User: The target is a bacterial type II toxin-antitoxin system RelE/ParE family toxin.

Target sequence: MKFGKSDAKRGWDELCRTATANARRAFEVLRAQPCPFPETTRQHRLKGSLRSTTFDGQSYPLWQYEVTSGGRIWYCVDEAKRIVWLLHAGPKHPKATE

Starting nanobody, numbered sequentially rather than by an antibody scheme: DVQLVESGGGSVQAGGSLRLSCAASGKIPDVYLMGWFRQAPGKEREGVAAGLNVVDATYYADSVKGRFTVSLDNAENTVYLQMNSLKPEDTALYYCAAFDAYKSSDFRPSAVDYWGQGTQVTVSS

Predicted starting complex, target first:
Amino acid sequence: MKFGKSDAKRGWDELCRTATANARRAFEVLRAQPCPFPETTRQHRLKGSLRSTTFDGQSYPLWQYEVTSGGRIWYCVDEAKRIVWLLHAGPKHPKATE
Amino acid sequence: DVQLVESGGGSVQAGGSLRLSCAASGKIPDVYLMGWFRQAPGKEREGVAAGLNVVDATYYADSVKGRFTVSLDNAENTVYLQMNSLKPEDTALYYCAAFDAYKSSDFRPSAVDYWGQGTQVTVSS
């Protein structure tokens, strides 16, 4: 997992501070299976208008993993290089018990 | 509360260009989608184009792809719509729209938290 933006790293560090166990689980899930099939409610491609993102001049599917009930990460996957690029992390109202 | 103020509408000949802008003021969500809908007389309001403030993700209706470009100025919380190669069927009232991108990923009227007043675009043949 690498950070595509400094704001994404800052948001991820906040999730690690406030929801450490959930953040570790998210890291392990992304390392093992960043693009699951079938998709799950916790880990899926974003829908509709947010289905794709441009990163480093190339279009990728935009994925979400729900770290907590209010905290999530948005990422894309460079399958050729086997890199998960974290593009956004939002610890809005993080609740570790969810 | 959030207020959206559109500008840049007007009349133009077919093949011409216009640029719309919409500035947001007030307490805007940290992660938002902002963009444009349009409504022609007797038709339903339809999504035109939108951009997300935290990653480079954009939406375009099929009818405007390649002709319209949406862009965001995150420092000013302002969205722009560059409309090139305008056609008479682009004639409509254009509405700025914004919503919390954590609540919805679909750019449709039912998802919108805040609407602008609308600006008229008229394209004559």
């Amino acid at each position: 997992m690498k950070f595509g933006k400094s704001d994404a790293k800052r948001g991820w560090d906040e999730l690690c501070r406030t929801a450490t166990a959930n953040a570790r689980r998210a890291f392990e899930v992304l390392r093992a299976q960043p693009c699951p099939f079938p998709e799950t409610t916790r880990q899926h491609r974003l829908k509709g208008s947010l289905r794709s993102t441009t990163f480093d001049g190339q279009s990728y599917p935009l994925w979400q993993y729900e770290v907590t009930s209010g905290g999530r990460i948005w990422y894309c996957v460079d399958e050729a290089k086997r890199i998960v690029w974290l593009l956004h992390a939002g610890p809005k109202h993080p609740k570790a018990t969810e | 509360d959030v207020q959206l103020v559109e500008s840049g509408g007007g009349s133009v000949q077919a093949g011409g260009s216009l640029r719309l802008s919409c500035a947001a003021s007030g307490k805007i969500p940290d992660v938002y989608l902002m963009g444009w809908f349009r409504q022609a007389p007797g038709k339903e309001r339809e999504g035109v184009a939108a951009g997300l403030n935290v990653v480079d993700a954009t939406y375009y209706a099929d009818s405007v792809k390649g002709r319209f470009t949406v862009s965001l100025d995150n420092a000013e919380n302002t969205v722009y719509l560059q409309m090139n190669s305008l056609k008479p069927e682009d004639t409509a009232l254009y509405y700025c729209a914004a919503f919390d991108a954590y609540k919805s990923s679909d750019f449709r009227p039912s998802a919108v938290d805040y609407w602008g007043q609308g600006t008229q675009v008229t394209v004559s043949s």

Model: All structures and binding changes here are computed predictions, not measurements.

User: Is the binder mutant with V31→T, L33→I and V54→T worse at binding than the starting design?

Model: No, it is predicted to bind better. Both threonines keep the valines' packing against target W74 while adding hydroxyls, and I33 still meets target L50. Position 54 loses its backbone hydrogen bond to target K5, while binder Y32 gains contacts with target K95 and A96. No single replacement can be credited. All three enter the template, the best design so far, on which each new mutant is built.

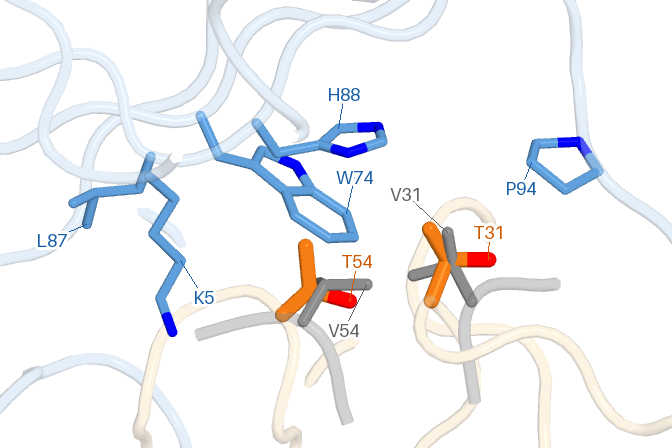
V54→T and V31→T near target K5, W74 and H88, with old side chains gray, new ones orange and target residues blue. Each close-up shows one of several predicted models, with close polar atoms joined by dashes; the text follows the consensus of the predictions, so the two can differ.

User: Is binding stronger or weaker with F107→Y?

Model: Neither; it is predicted to be about equal, so F107 stays. This CDR3 position loses its backbone hydrogen bond to target S49, while binder D106 trades a bond to the target backbone at S49 for one at G48, perhaps compensating.

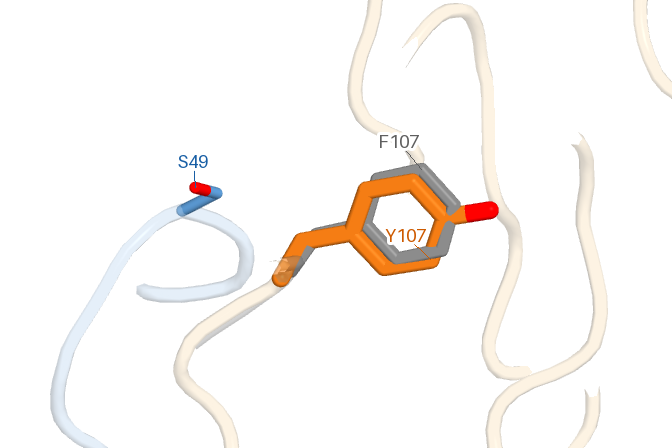
F107→Y beside target S49.

User: Would you expect Y32→W, Y102→N and D106→W to loosen the binder's hold?

Model: Yes, the predicted hold loosens greatly, with no reliable placement of the mutant. In the template, Y32 and D106 hydrogen-bond to target loops, and Y102 lies against target R72, W74 and H88. Asparagine probably cannot cover that surface, though either tryptophan could also hurt.

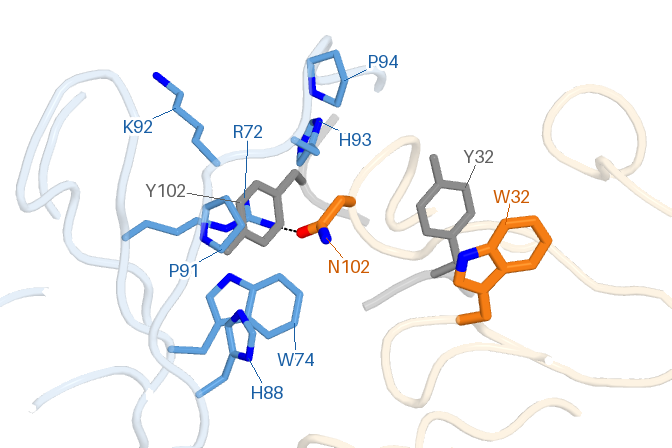
Y102→N and Y32→W with target R72, W74, H88 and P94.

User: Should we anticipate poorer binding from A57→H, S105→E and F107→S?

Model: Yes, far poorer binding is predicted. The template's small A57 and S105 sit against target L50 and L46, respectively. Larger side chains may crowd that loop, but the mutant's pose is too uncertain to tell.

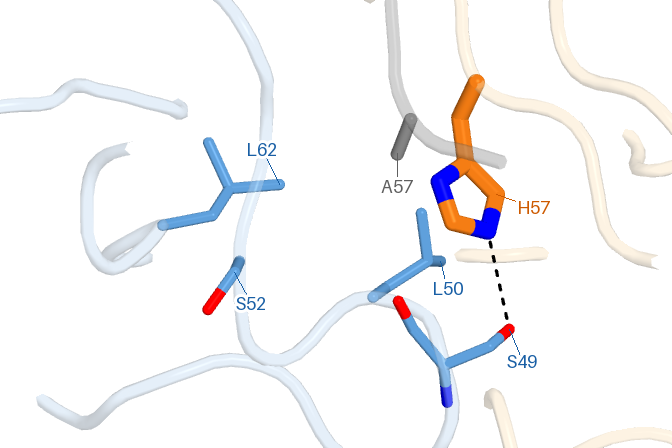
A57→H near target S49, L50, S52 and L62.

User: Does the mutant with T31→D, A57→S and S105→G bind worse than the template?

Model: Yes, it is predicted to be far worse, and its contacts are unresolved. Aspartate brings charge where T31 touches target W74, serine adds polarity beside target L50, and glycine removes the side chain meeting target L46. Each could undermine nonpolar packing.

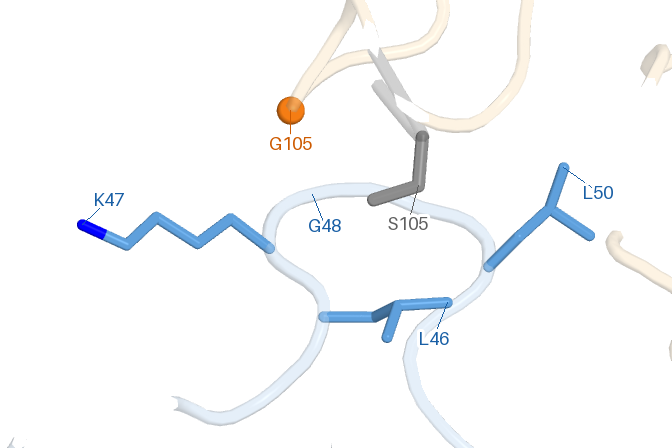
S105→G laid onto the template's pose, near target L46, K47 and L50.

User: Stronger or weaker with V55→F?

Model: Much weaker, by prediction. In CDR2, V55 nestles against target L62, W74 and L87. Phenylalanine reaches the same hydrophobic patch but loses the backbone hydrogen bond to target T53, and binder D56 loses its salt bridge with target K5. The ring seems too bulky to leave its neighbors undisturbed.

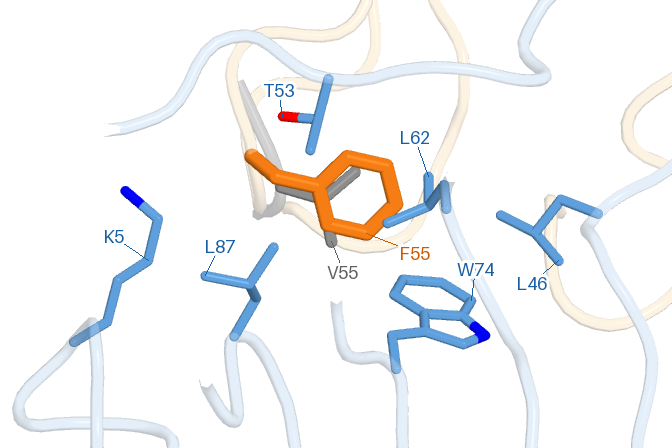
V55→F among target T53, L62, W74 and L87.

User: Would V55→T loosen the hold?

Model: Yes, the modelled hold loosens. Threonine matches valine's shape and keeps its contacts, though binder Y102 no longer packs against target H88. The likely cost is burying a hydroxyl among nonpolar side chains. Together, the two mutants suggest that position 55 needs both compactness and hydrophobicity.

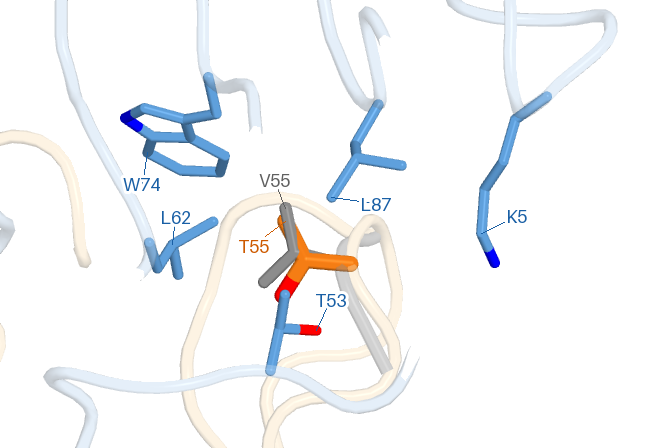
V55→T among target T53, L62, W74 and L87.

User: Would you anticipate weaker binding with Y59→V, D100→N and K103→E?

Model: Yes, much weaker binding is expected. V59 still touches target S49 and L50, with less surface to offer. N100 bonds to the backbone of target P94, while E103 takes over D100's contacts with target H93. Binder S105 and D106 each lose a hydrogen bond, but the cause cannot be isolated.

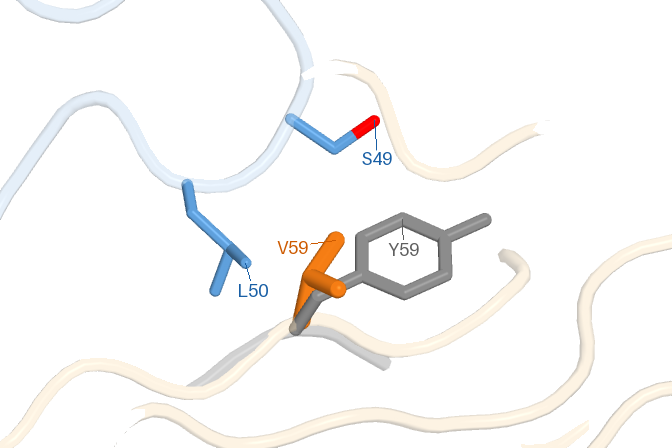
Y59→V beside target S49 and L50.

User: Is the mutant with T31→Y, K103→S and F107→S a worse binder?

Model: Yes, it is predicted to be worse. Y31 extends beyond target W74 to K92 and H93, S103 grazes target K92, and S107 bonds to target S49. However, the binder shifts, losing contacts with target P94, T97 and E98, which may outweigh those gains.

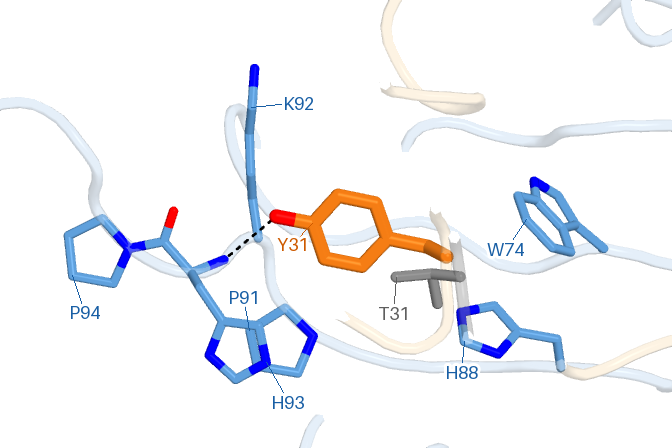
T31→Y near target W74, K92 and H93.

User: Do Y32→L, I33→F and D56→S make binding stronger or weaker?

Model: Far weaker, in the prediction. Leucine gives up Y32's packing and hydrogen bond at target K95 and A96, and neutral serine cannot keep D56's salt bridge to target K5. New contacts from F33 to target S49 and S56 to target T54 apparently fail to compensate.

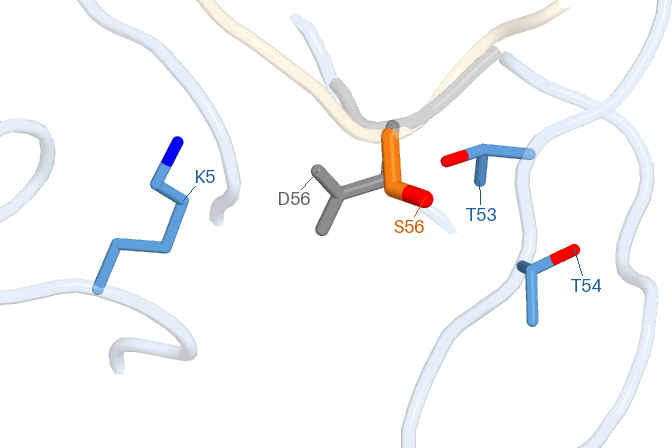
D56→S near target K5, T53 and T54.

User: Would I33→M, Y59→N and S105→I loosen the grip?

Model: Yes, the predicted grip is far looser. All three template residues contact target L50, so changing them together may spoil the fit around that leucine. No dependable pose emerges to confirm this.

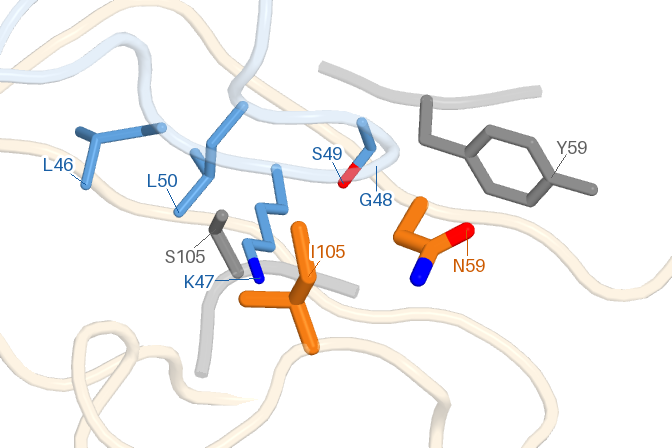
S105→I and Y59→N along target L46 through L50.

User: Should the mutant with Y32→F, S105→A and Y114→R bind less well?

Model: Yes, weaker binding is predicted. Phenylalanine lacks Y32's hydroxyl and loses the bond to the backbone of target A96, while R114 abandons Y114's packing on that alanine. A105 still touches target L46 but loses serine's hydrogen bonds. These effects cannot be separated here.

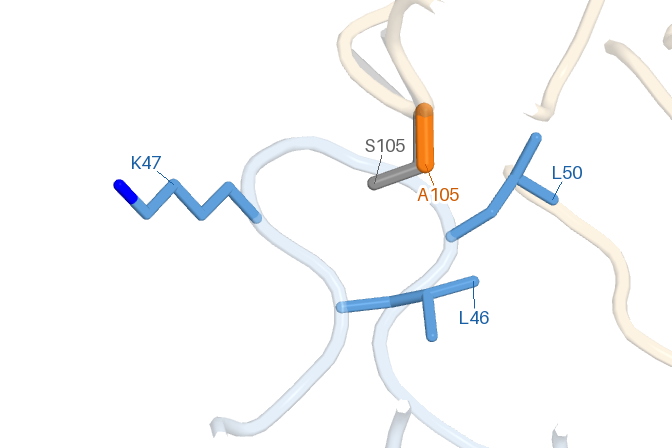
S105→A near target L46, K47 and L50.

User: Is binding worse with I33→F, Y59→S and Y114→W?

Model: Yes, it is computed to be far worse, without a trustworthy pose. Serine removes the ring lying against target S49 and L50, while the other replacements add bulk beside target L50 and A96. Both lost packing and crowding are plausible.

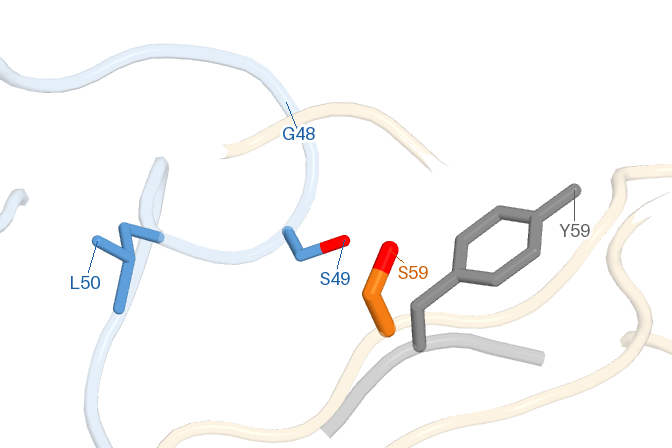
Y59→S near target G48, S49 and L50.

User: Stronger or weaker with S105→P?

Model: Neither; predicted binding is about equal, and the template keeps serine. Proline loses the hydrogen bonds to the target backbone at K47, S49 and L50, but rests against target L46 and K47. Its packing and rigidity may offset the loss, so those bonds appear replaceable.

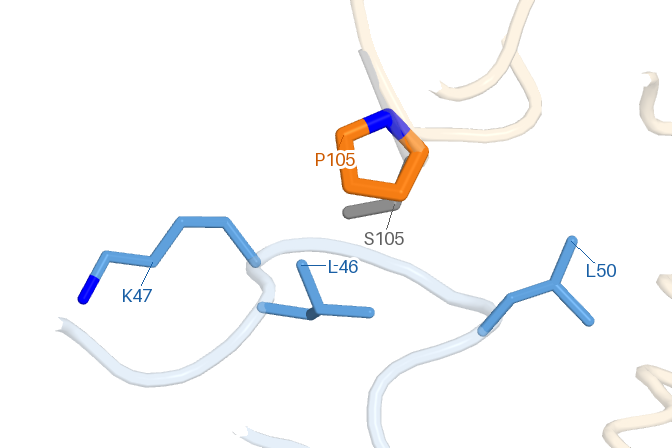
S105→P near target L46, K47 and L50.

User: Would you expect P29→G, D106→S and Y114→M to loosen the hold?

Model: Yes, the modelled hold loosens sharply. G29 and M114 lose their predecessors' packing along target P94 to A96, and glycine may also make CDR1 floppier. S106 only brushes target S49, where aspartate bonds to both backbone and side chain. Two separate contact regions thus suffer together.

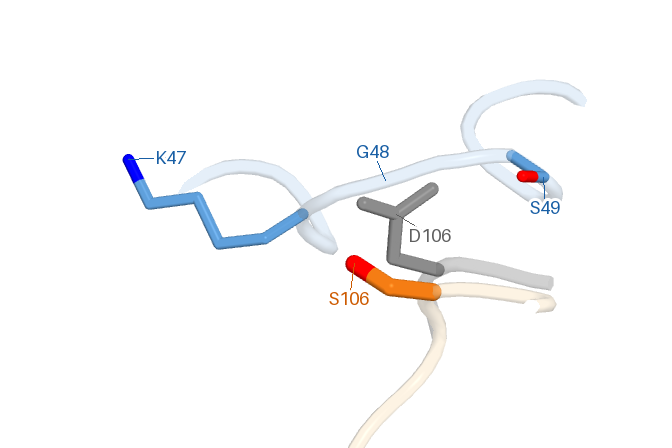
D106→S beside target K47, G48 and S49.

User: Would one anticipate poorer binding from F99→N?

Model: No, far better binding is predicted, and N99 joins the template. Neither side chain at this CDR3 position touches the target consistently. Elsewhere, binder T31 gains packing against target H88, and binder L52 against target L50. The smaller, polar residue may let the loops settle differently, but the contacts alone do not explain so large a gain.

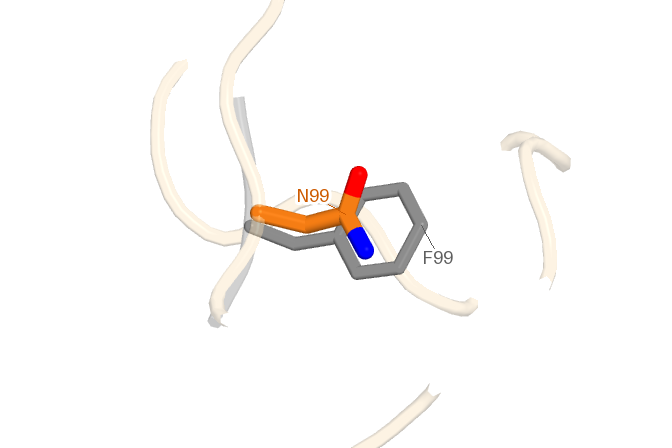
F99→N, with no target residue close enough to be drawn.

User: Is the mutant with A57→G, A101→Q and S105→Y worse than this template?

Model: Yes, its predicted binding is far worse, and its placement is uncertain. Glycine removes the methyl touching target L50, while glutamine and tyrosine put large groups where small ones meet target W74 and L46. Crowding may contribute.

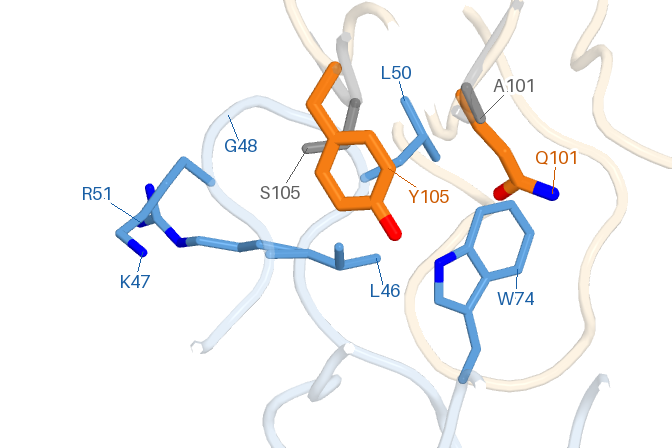
S105→Y and A101→Q laid onto the template's pose, near target L46, L50 and W74.

User: Stronger or weaker with K27→D, Y59→H and D106→Y?

Model: Much weaker, by prediction. D27 preserves the backbone bond to target T97. However, H59 loses touch with target L50, and Y106 leans on target K47 and G48 without aspartate's hydrogen bonds to target S49. A poorer fit along this loop is the likely cause.

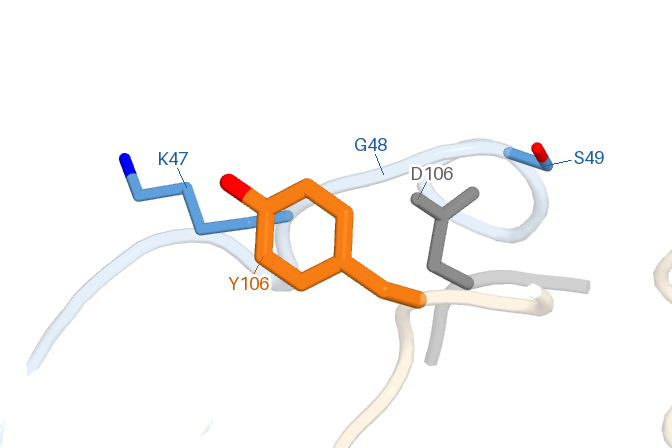
D106→Y beside target K47, G48 and S49.

User: Would A101→V loosen the hold?

Model: Yes, the predicted hold loosens greatly. Valine keeps alanine's contact with target W74 and adds target L46, but binder T31, L52 and N53 lose contacts with target H88, L50 and K5, respectively. Two extra methyl groups seem enough to wedge neighboring surfaces apart.

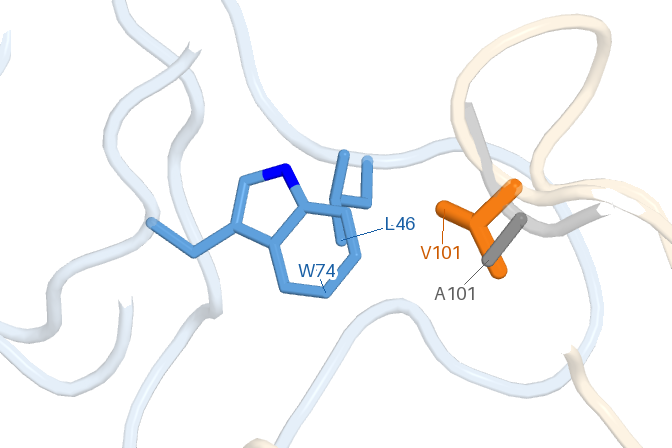
A101→V near target L46 and W74.

User: Which design comes out best overall?

Model: The template carrying V31→T, L33→I, V54→T and F99→N, which is predicted to bind far better than the starting nanobody.

Its sequence: DVQLVESGGGSVQAGGSLRLSCAASGKIPDTYIMGWFRQAPGKEREGVAAGLNTVDATYYADSVKGRFTVSLDNAENTVYLQMNSLKPEDTALYYCAANDAYKSSDFRPSAVDYWGQGTQVTVSS

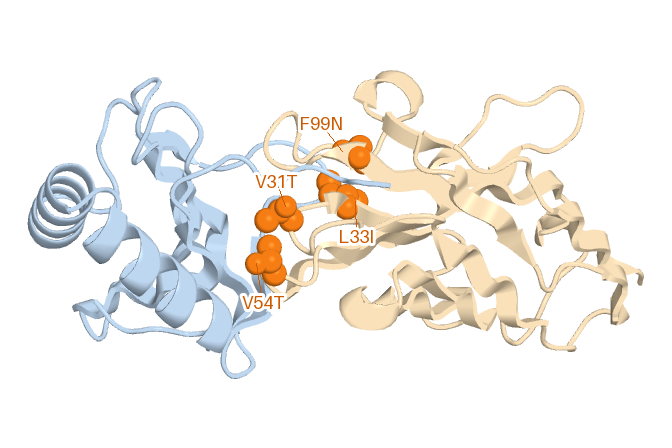
The final complex, with the target pale blue, the binder pale orange and side chains that differ from the start as orange spheres.

User: What does this target want from a binder?

Model: The predictions favor compact, nonpolar side chains against target W74, most clearly binder V55 and A101, with T31, T54 and aromatic Y102 around them. They also favor asparagine over phenylalanine at binder position 99, outside direct contact.

Combined replacements give less certain support for the rest. Along target L46 to L50, the binder uses I33, A57 and Y59 for packing and D106 for hydrogen bonds. Binder P29, Y32 and Y114 cover target P94 to A96, and binder D56 supplies a negative charge for target K5. Single replacements show that the binder tolerates proline at 105 and tyrosine at 107.

The predictions argue against extra bulk at binder positions 55 and 101, polarity at 55 and, more tentatively, large residues at 105 or removing the tyrosines at 32, 59 and 102.